# Nanobody substitutions against a stress-response A/B barrel protein

The target is a stress-response A/B barrel domain-containing protein from Sordariomycetes.

Target sequence: MATRIHRVTLFKIPKPEDQTKLIEQYKVLLATNSKDGKPYILSLTAGIAEQDQRSQGFTVVSKTEFASIDDMRYFDDECKAHQDVKAFVSKSLTVEGVMTVYFTPGVSGGASP

Starting nanobody, numbered sequentially along the chain: QVQLVESGGGSVQAGGSLRLSCVASGDISDDYVMGWFRQAPGKEREGVAALTASGIGTYYADSVKGRFTVSLDNAKNTVYLQMNSLKPEDTALYYCAAIDVNAWDGTSLSDLTYWGQGTQVTVSA

The two are predicted to dock like this:
């Protein structure tokens, strides 16, 4: 079976209004992402972190999944919809830190709903 | 469940303006992304402009930035595309779309995307 590439970005965005603005941009990214004329992001989840002392100042998280490393590299470097998000973040939001990791799952599974 | 009806298309000379409207009905949530796509003959459909229900999240294709404005009237469930300074290359069938981004459960986005029938825009040189 083809294994997805998972990618997680955490943001330190202290202003609640900036956090909401970033979530709005992720909604647009989900709706408009395209590679060769087709949506290619297999999963996108983004949210504002709940209050928790373990969060260490991170306030927004996004998680994306791709069919291949090439699709993730396209997302990182070429995807217009994602470039628009990155430009918005750098131009319009106060961001104190960003952490990005990506991985192929070492384990996957879960209870059926 | 969601029905979209476009109007406002037509023929115009280069440099002119048109305003497209799309009335949405049915099970529309406040979390939909509403937008406009277009398809010229022999080309793939492309995104033109989109916005979230709050109006905070917006998207514009580079080819239309500064000329087109997308807006939403929540009271009328209507999304608009104001098209100014039209060029012959804007000629296309324009589609309204609604994407329910909060109902997505890991299956296909095509099942969460509703399309209108399209309205033709023709720009003469």
């Amino acid at each position: 079976m083809a294994t997805r590439i998972h990618r997680v970005t955490l943001f330190k965005i202290p202003k609640p209004e900036d956090q909401t603005k970033l979530i709005e941009q992720y909604k647009v990214l989900l709706a408009t992402n395209s590679k060769d004329g087709k949506p290619y992001i297999l999963s996108l989840t983004a949210g504002i972190a709940e209050q928790d002392q373990r969060s260490q100042g991170f306030t927004v998280v996004s998680k994306t999944e791709f069919a291949s490393i090439d699709d993730m590299r396209y997302f990182d470097d070429e995807c217009k919809a994602h470039q628009d998000v990155k430009a918005f973040v750098s131009k319009s939001l106060t961001v104190e830190g960003v952490m990005t990791v990506y991985f192929t799952p070492g384990v996957s599974g879960g209870a059926s709903p | 469940q969601v029905q979209l009806v476009e109007s406002g298309g037509g023929s115009v000379q280069a440099g002119g303006s048109l305003r497209l409207s799309c009335v949405a009905s049915g099970d529309i949530s406040d979390d939909y992304v509403m937008g406009w796509f277009r398809q010229a003959p022999g080309k793939e459909r492309e995104g033109v402009a989109a916005l979230t229900a709050s109006g905070i999240g917006t998207y514009y294709a580079d080819s239309v930035k500064g000329r087109f404005t997308v807006s939403l009237d929540n009271a009328k469930n209507t999304v608009y595309l104001q098209m100014n300074s039209l060029k012959p290359e804007d000629t296309a069938l324009y589609y309204c779309a609604a994407i329910d981004v909060n109902a997505w459960d890991g299956t296909s986005l095509s099942d969460l995307t509703y399309w209108g029938q399209g309205t033709q825009v023709t720009v003469s040189a």

Every structure and binding outcome here comes from computation, and none from measurement.

## The binder's CDR loops

Q: Is predicted binding weaker or stronger with V to N at position 33 in CDR1, plus S to T at 54 and T to M at 58 in CDR2?

A: Weaker. Neither the starting nanobody nor this candidate has a reliable modelled position on the target, so contacts cannot explain the difference. The starting sequence remains the template, meaning the best design so far, on which each candidate is built.

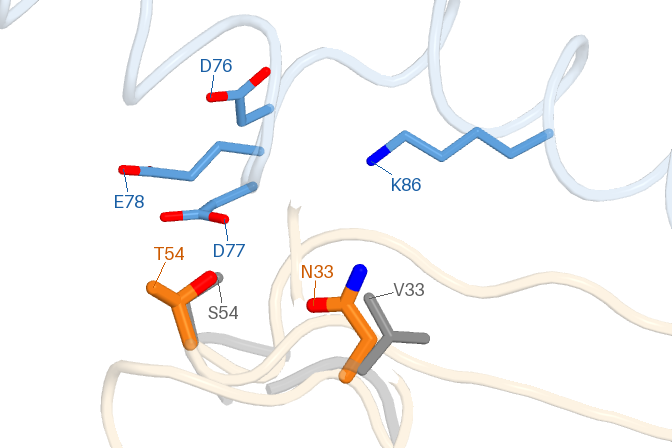
V to N at 33 and S to T at 54, with the old binder overlaid on the new pose, old side chains in gray, new ones in orange and target D76, D77, E78 and K86 in blue. Throughout, dashed lines are the polar contacts of just the one model drawn; the text counts only contacts that most of the models share.

Q: Are S to P at position 108 and S to E at 110, both in CDR3, bad news for predicted binding?

A: No, they are very good news, and this candidate becomes the template. The nanobody now has a credible pose, although neither P108 nor E110 keeps a steady hold on the target. Between them, binder L109 lies against target L30 and P39. Proline restricts the backbone and may help present that leucine, but this is an inference, and the two substitutions cannot be credited separately.

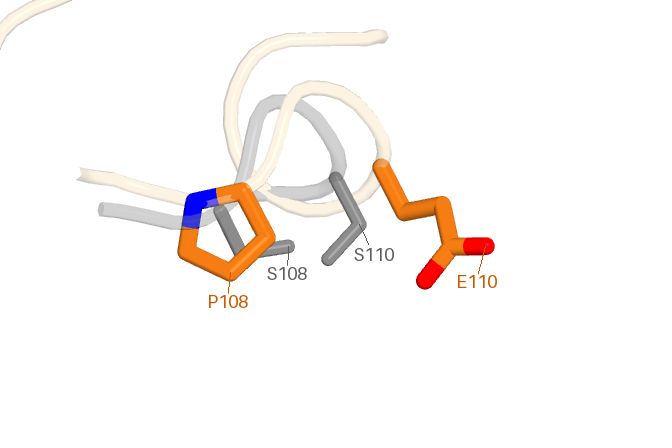
S to P at 108 and S to E at 110, with no target residue near enough to be drawn.

Q: I need a binder predicted to be at least as good as the template. Does G to N at position 57, with I to T at 99 and L to N at 109, clear that bar?

A: No, it falls far short and cannot be placed with confidence. In the template, CDR2 residue G57 grazes target E24, Q25 and V28. In CDR3, I99 rests on target A31 and L109 on target L30 and P39. Trading those hydrophobic side chains for polar ones probably suits this nonpolar patch poorly, and asparagine may also crowd position 57.

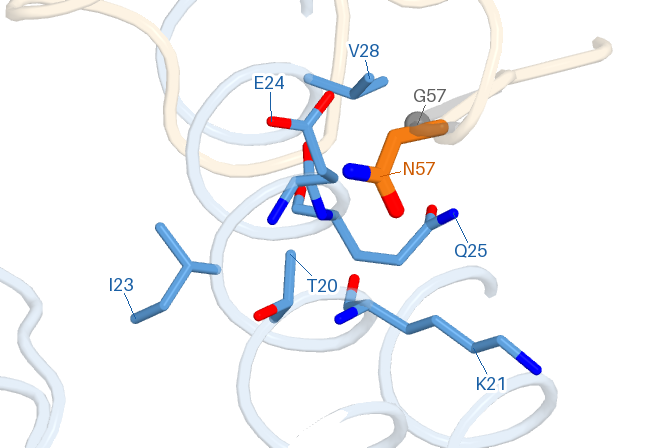
G to N at 57, overlaid on the template's pose, near target T20, K21, I23, E24, Q25 and V28.

## CDR2 and the target's helices

Q: Does the model favor or disfavor T to I at position 58 with Y to L at 59?

A: It strongly disfavors them. Binder T58 skims target Q25, V28 and D84, and I58 skims only Q25 and V28. Y59 lies against target V28, T32 and D84, whereas L59 exchanges T32 for A81.

Elsewhere, the backbone of binder I56 gains a hydrogen bond to target Q25 and binder D62 meets target K80, while framework E44 leaves target loop residues D36 and G37. The binder seems to shift, perhaps because leucine cannot fill the space of a tyrosine ring.

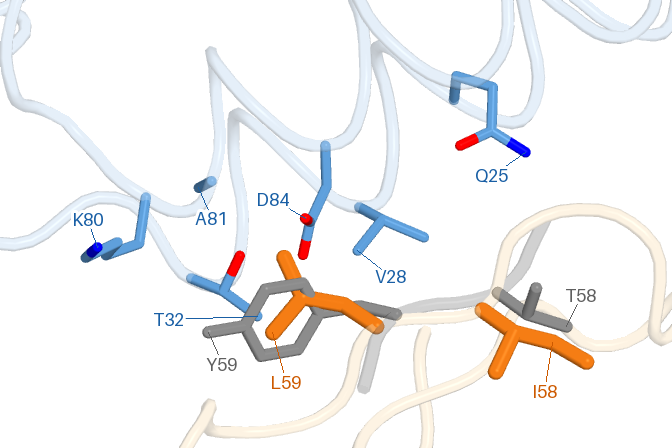
Y to L at 59 and T to I at 58, with target Q25, V28, T32, K80, A81 and D84.

Q: Do A to R at position 53, G to A at 57 and D to E at 105 spell trouble for predicted binding?

A: No, they improve it, and all three pass into the new template. Where glycine only grazed the surface, binder A57 sits against target E24 and Q25, so a methyl group plausibly fills a small gap. R53, like the alanine before it, has no lasting contact, and E105 in CDR3 gains only a light touch on target T45.

Binder D62 now rests on target K80. However, binder K65 loses its salt bridge to target D84 and approaches the like-charged K80, Y59 also leaves D84, and E44 leaves target D36. A57 is the most visible explanation for the net gain, but it is not tested alone.

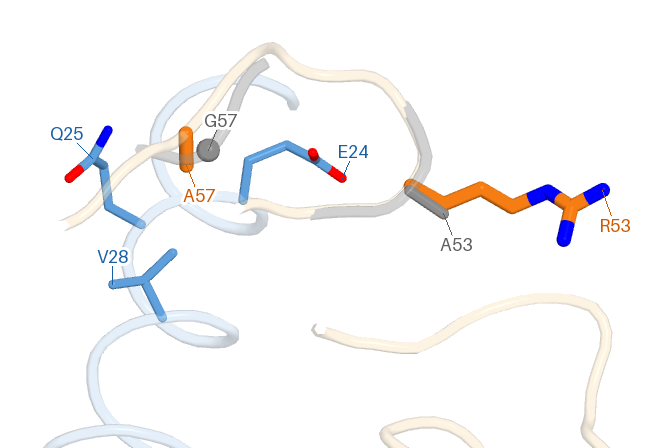
G to A at 57 and A to R at 53, with target E24, Q25 and V28.

Q: Is a candidate with T to W at position 52 and Y to E at 59 expected to at least match the template?

A: No, it falls far below and has no dependable pose. Binder T52 hydrogen-bonds to target E24 and nestles against E24 and K27, a place where tryptophan is probably too bulky. Y59 covers target V28, T32 and K80, and glutamate replaces its broad ring with a negative charge near target D84. Either substitution could account for the loss.

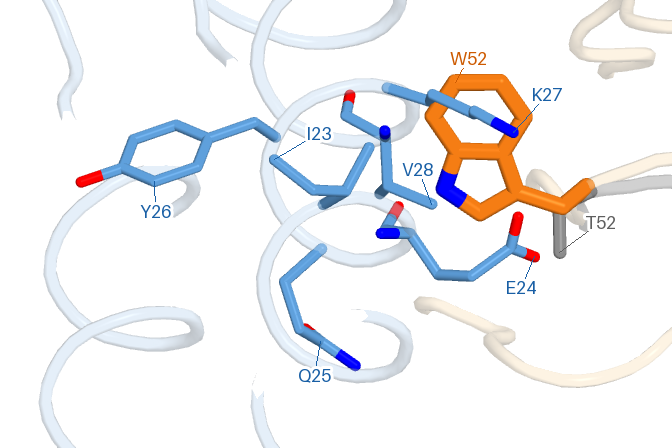
T to W at 52, overlaid on the template's pose, with target I23, E24, Q25, Y26, K27 and V28.

Q: Weaker or stronger in the prediction: the binder with I to S at position 56 and Y to P at 59?

A: Much weaker, and its placement becomes uncertain. Binder I56 leans on target K21 and E24, whose side chains offer hydrocarbon stems despite their charged tips. Serine has little surface to lay against them. Proline at 59 removes the ring that covers target V28, T32 and K80, and may also distort the binder's backbone.

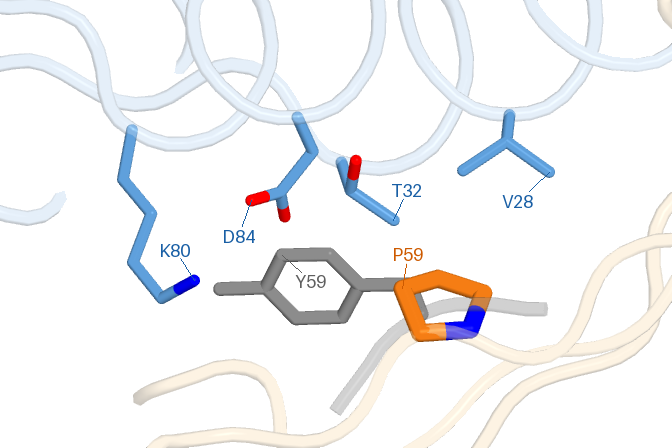
Y to P at 59, with target V28, T32, K80 and D84.

## CDR2 and CDR3 across the helical face

Q: Is it bad news for modelled binding to change T to Q at position 52 and L to I at 109?

A: Yes, very bad news, and no trustworthy pose remains. Glutamine can still donate a hydrogen bond, but it may be too long to reproduce threonine's fit against target E24 and K27. Isoleucine is as hydrophobic as leucine, yet branches nearer the backbone and may meet target L30 and P39 differently. The pairing suggests that shape matters at one or both positions.

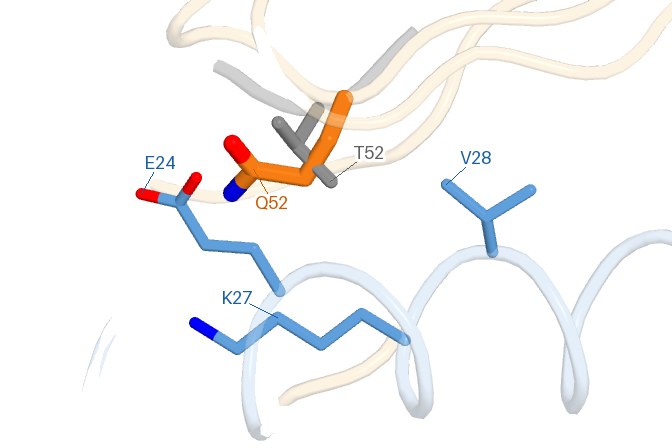
T to Q at 52, with target E24, K27 and V28.

Q: Does predicted binding hold up with I to T at position 56, Y to I at 59 and L to D at 109?

A: No, it drops sharply, and the model cannot settle on a pose. Threonine offers less hydrocarbon to target K21 and E24, and isoleucine lacks the flat ring that spans target V28, T32 and K80. Aspartate puts a charge where leucine meets the nonpolar target L30 and P39. Each is a plausible cost, and their shares are unknown.

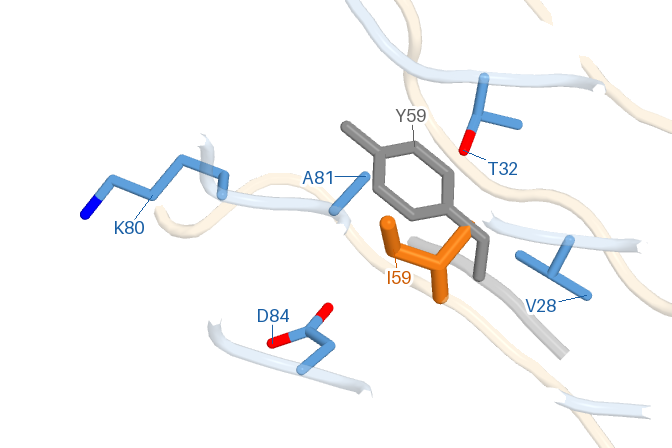
Y to I at 59, with target V28, T32, K80, A81 and D84.

Q: Which way does predicted binding move with A to I at position 50, A to R at 57 and Y to F at 59?

A: Steeply down, with no convincing pose. In the template, binder A50 just reaches target T32, and A57 sits close against target E24 and Q25. Both replacements are much larger and may hold the surfaces apart, even though arginine could in principle pair with E24. Phenylalanine keeps the ring at 59 but lacks the hydroxyl, a change whose effect cannot be separated here.

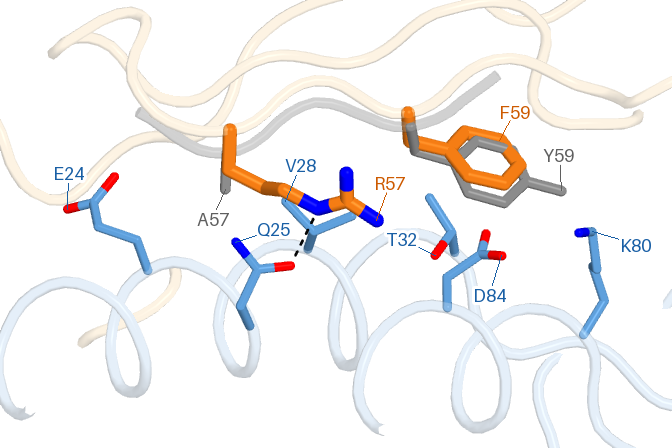
A to R at 57 and Y to F at 59, with target E24, Q25, V28, T32, K80 and D84.

Q: Do S to R at position 54, T to Y at 58 and Y to L at 59 hurt predicted binding?

A: Yes, badly, and the binder's position is left unresolved. Binder S54 hydrogen-bonds to target E24, and arginine may be too long to take over despite its complementary charge. T58 only brushes target V28. Placing a tyrosine there evidently does not rescue a candidate that gives up both S54 and the Y59 ring over target V28, T32 and K80.

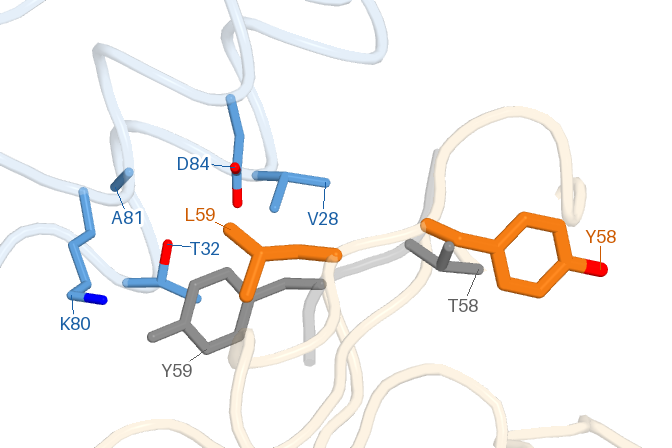
Y to L at 59 and T to Y at 58, with target V28, T32, K80, A81 and D84.

Q: Does T to G at position 52 with Y to R at 59 meet the template's predicted standard?

A: No, it misses by a wide margin. Binder R59 lies against target V28, A81 and D84, hydrogen-bonds to T32 and forms a salt bridge with D84. G52, however, loses threonine's hydrogen bond to target E24 and its fit against K27, and only skims E24 and V28.

The backbones of binder D30 and S54 gain hydrogen bonds to target K27 and E24 respectively, and binder V33 meets target V28. Binder I56 leaves target E24, E44 leaves target G37, and K65 moves away from target K80. Attractive new bonds do not guarantee a better design, and the loss of T52 may outweigh them.

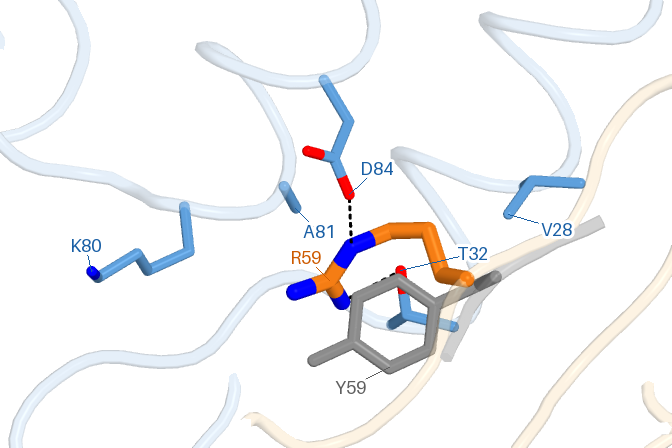
Y to R at 59, with target V28, T32, K80, A81 and D84.

Q: Is modelled binding weaker or stronger with A to L at position 50, Y to F at 59 and E to N at 105?

A: Far weaker. Binder L50 makes only glancing contact with target A31 and T32. F59 retains target T32 but loses V28 and K80, and N105 gives up the light touch on target T45. Binder A57 gains target V28, while L109 slides from target P39 toward A31 and E44 leaves target G37. The added bulk at 50 or the missing hydroxyl at 59 may be unseating the binder.

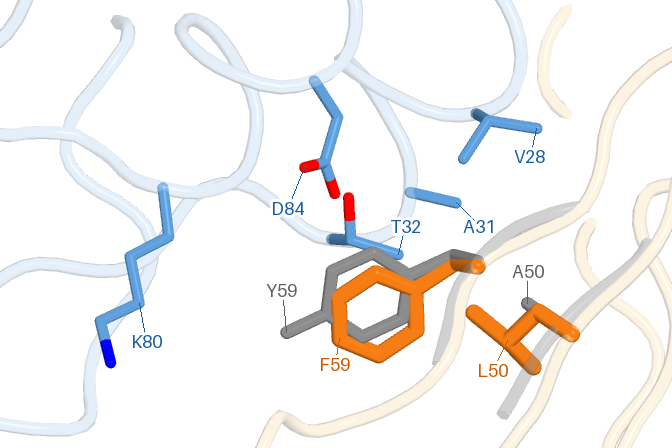
Y to F at 59 and A to L at 50, with target V28, A31, T32, K80 and D84.

Q: Are A to S at position 50 and A to M at 57 unwelcome news for predicted binding?

A: Yes, very much so, and the pose is no longer reliable. Serine adds a hydroxyl beside target T32, and methionine brings a long side chain where alanine fits against target E24 and Q25. Asparagine, arginine and methionine at 57 all appear in much poorer candidates, which suggests limited room, although each comes with other substitutions.

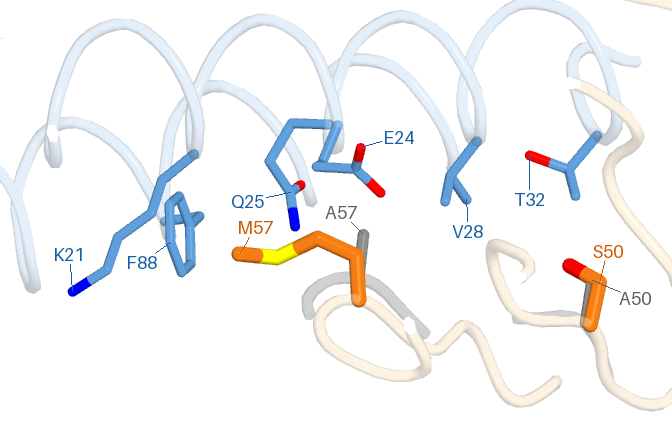
A to M at 57 and A to S at 50, with target K21, E24, Q25, V28, T32 and F88.

## The loops around target E24 and K27

Q: Can S to A at position 54 with I to V at 56 keep pace with the template in the prediction?

A: No, it falls far behind. Without its hydroxyl, binder position 54 loses the hydrogen bond to target E24 and merely grazes that residue. V56 still rests on target E24 but no longer reaches K21. The candidate sheds just one oxygen and one carbon, which suggests that this part of the interface depends on a precise fit.

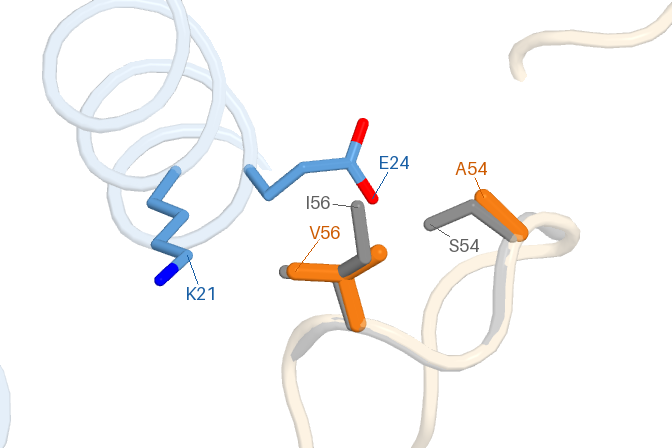
I to V at 56 and S to A at 54, with target K21 and E24.

Q: Weaker or stronger, as computed: D to G at position 30 in CDR1, with A to P at 103 and W to S at 104 in CDR3?

A: Stronger, and the template takes on all three. None of these binder positions holds a steady contact with the target before or after, so contacts do not explain the gain. Glycine permits more backbone shapes, proline permits fewer, and serine removes a large aromatic group. Together they may help the loops adopt a suitable shape.

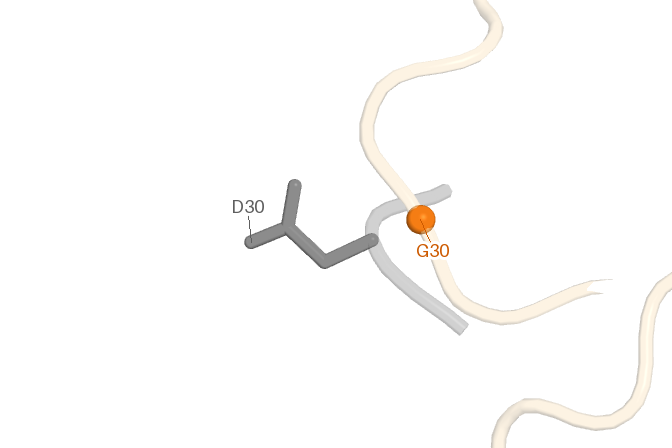
D to G at 30, with no target residue near enough to be drawn.

Q: Do S to F at position 54, I to R at 56 and I to Y at 99 set predicted binding back?

A: Yes, a long way. Binder F54 loses serine's hydrogen bond to target E24 and finds no stable partner. R56 only brushes target E24 and gives up K21, so its positive charge brings no salt bridge.

In CDR3, Y99 keeps target A31 and adds L30, which binder V101 also reaches, but L109 loses L30. Binder E44 leaves target G37, and binder D31 moves away from the like-charged target E24. The likeliest reading is that rearranged CDR3 packing cannot offset the weakened CDR2 contacts.

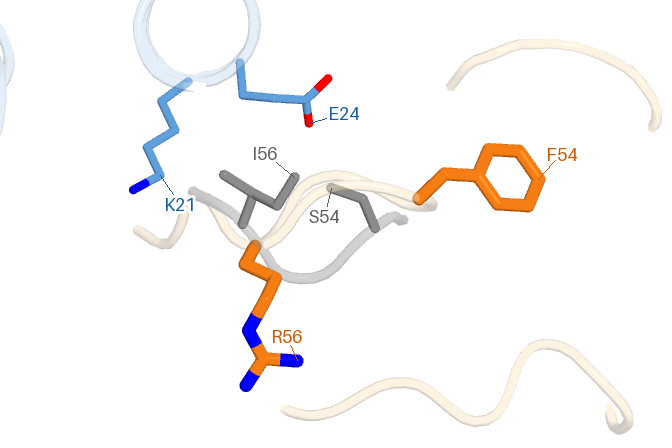
I to R at 56 and S to F at 54, with target K21 and E24.

## What this target wants from a binder

The best design overall has a confidently modelled interface and is predicted to bind far better than the start. It carries G30, R53, A57, P103, S104, E105, P108 and E110.

Final sequence: QVQLVESGGGSVQAGGSLRLSCVASGDISGDYVMGWFRQAPGKEREGVAALTRSGIATYYADSVKGRFTVSLDNAKNTVYLQMNSLKPEDTALYYCAAIDVNPSEGTPLEDLTYWGQGTQVTVSA

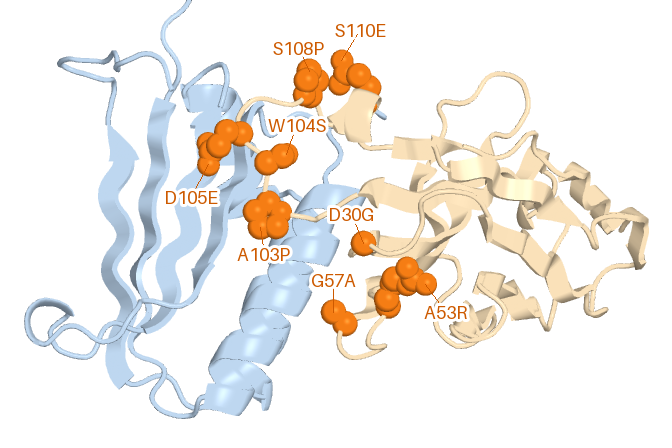
The whole final complex, with the target in pale blue, the binder in pale orange and side chains that differ from the start as orange spheres.

The predictions favor a close fit between CDR2 and the target's helical surface. That means small hydroxyl-bearing residues, T52 and S54, hydrogen-bonding to target E24, with I56 reaching target K21 and A57 tucked against target E24 and Q25. They also favor a small alanine at 50 and tyrosine at 59, spanning target V28, T32 and K80.

Hydrophobic side chains supply the neighboring contacts: binder V33 on target K27 and A31, I99 on A31, V101 on K27, and L109 on L30 and P39. Binder D31 and D62 form salt bridges with target K27 and K80 respectively. In the framework, the Y60 backbone hydrogen-bonds to target K80 and E44 rests on target G37. Like charges remain close between binder D31 and target E24, and between binder K65 and target K80.

The predictions disfavor bulk at 50, 52, 54 and 57, shorter or charged replacements for I56, polar residues at 99 and 109, and every tested replacement of Y59 or L109. Because substitutions always come in groups, these are patterns and not isolated effects. The favored candidates keep the main contact residues, add only a methyl group at 57, and otherwise vary loop positions that touch the target little or not at all.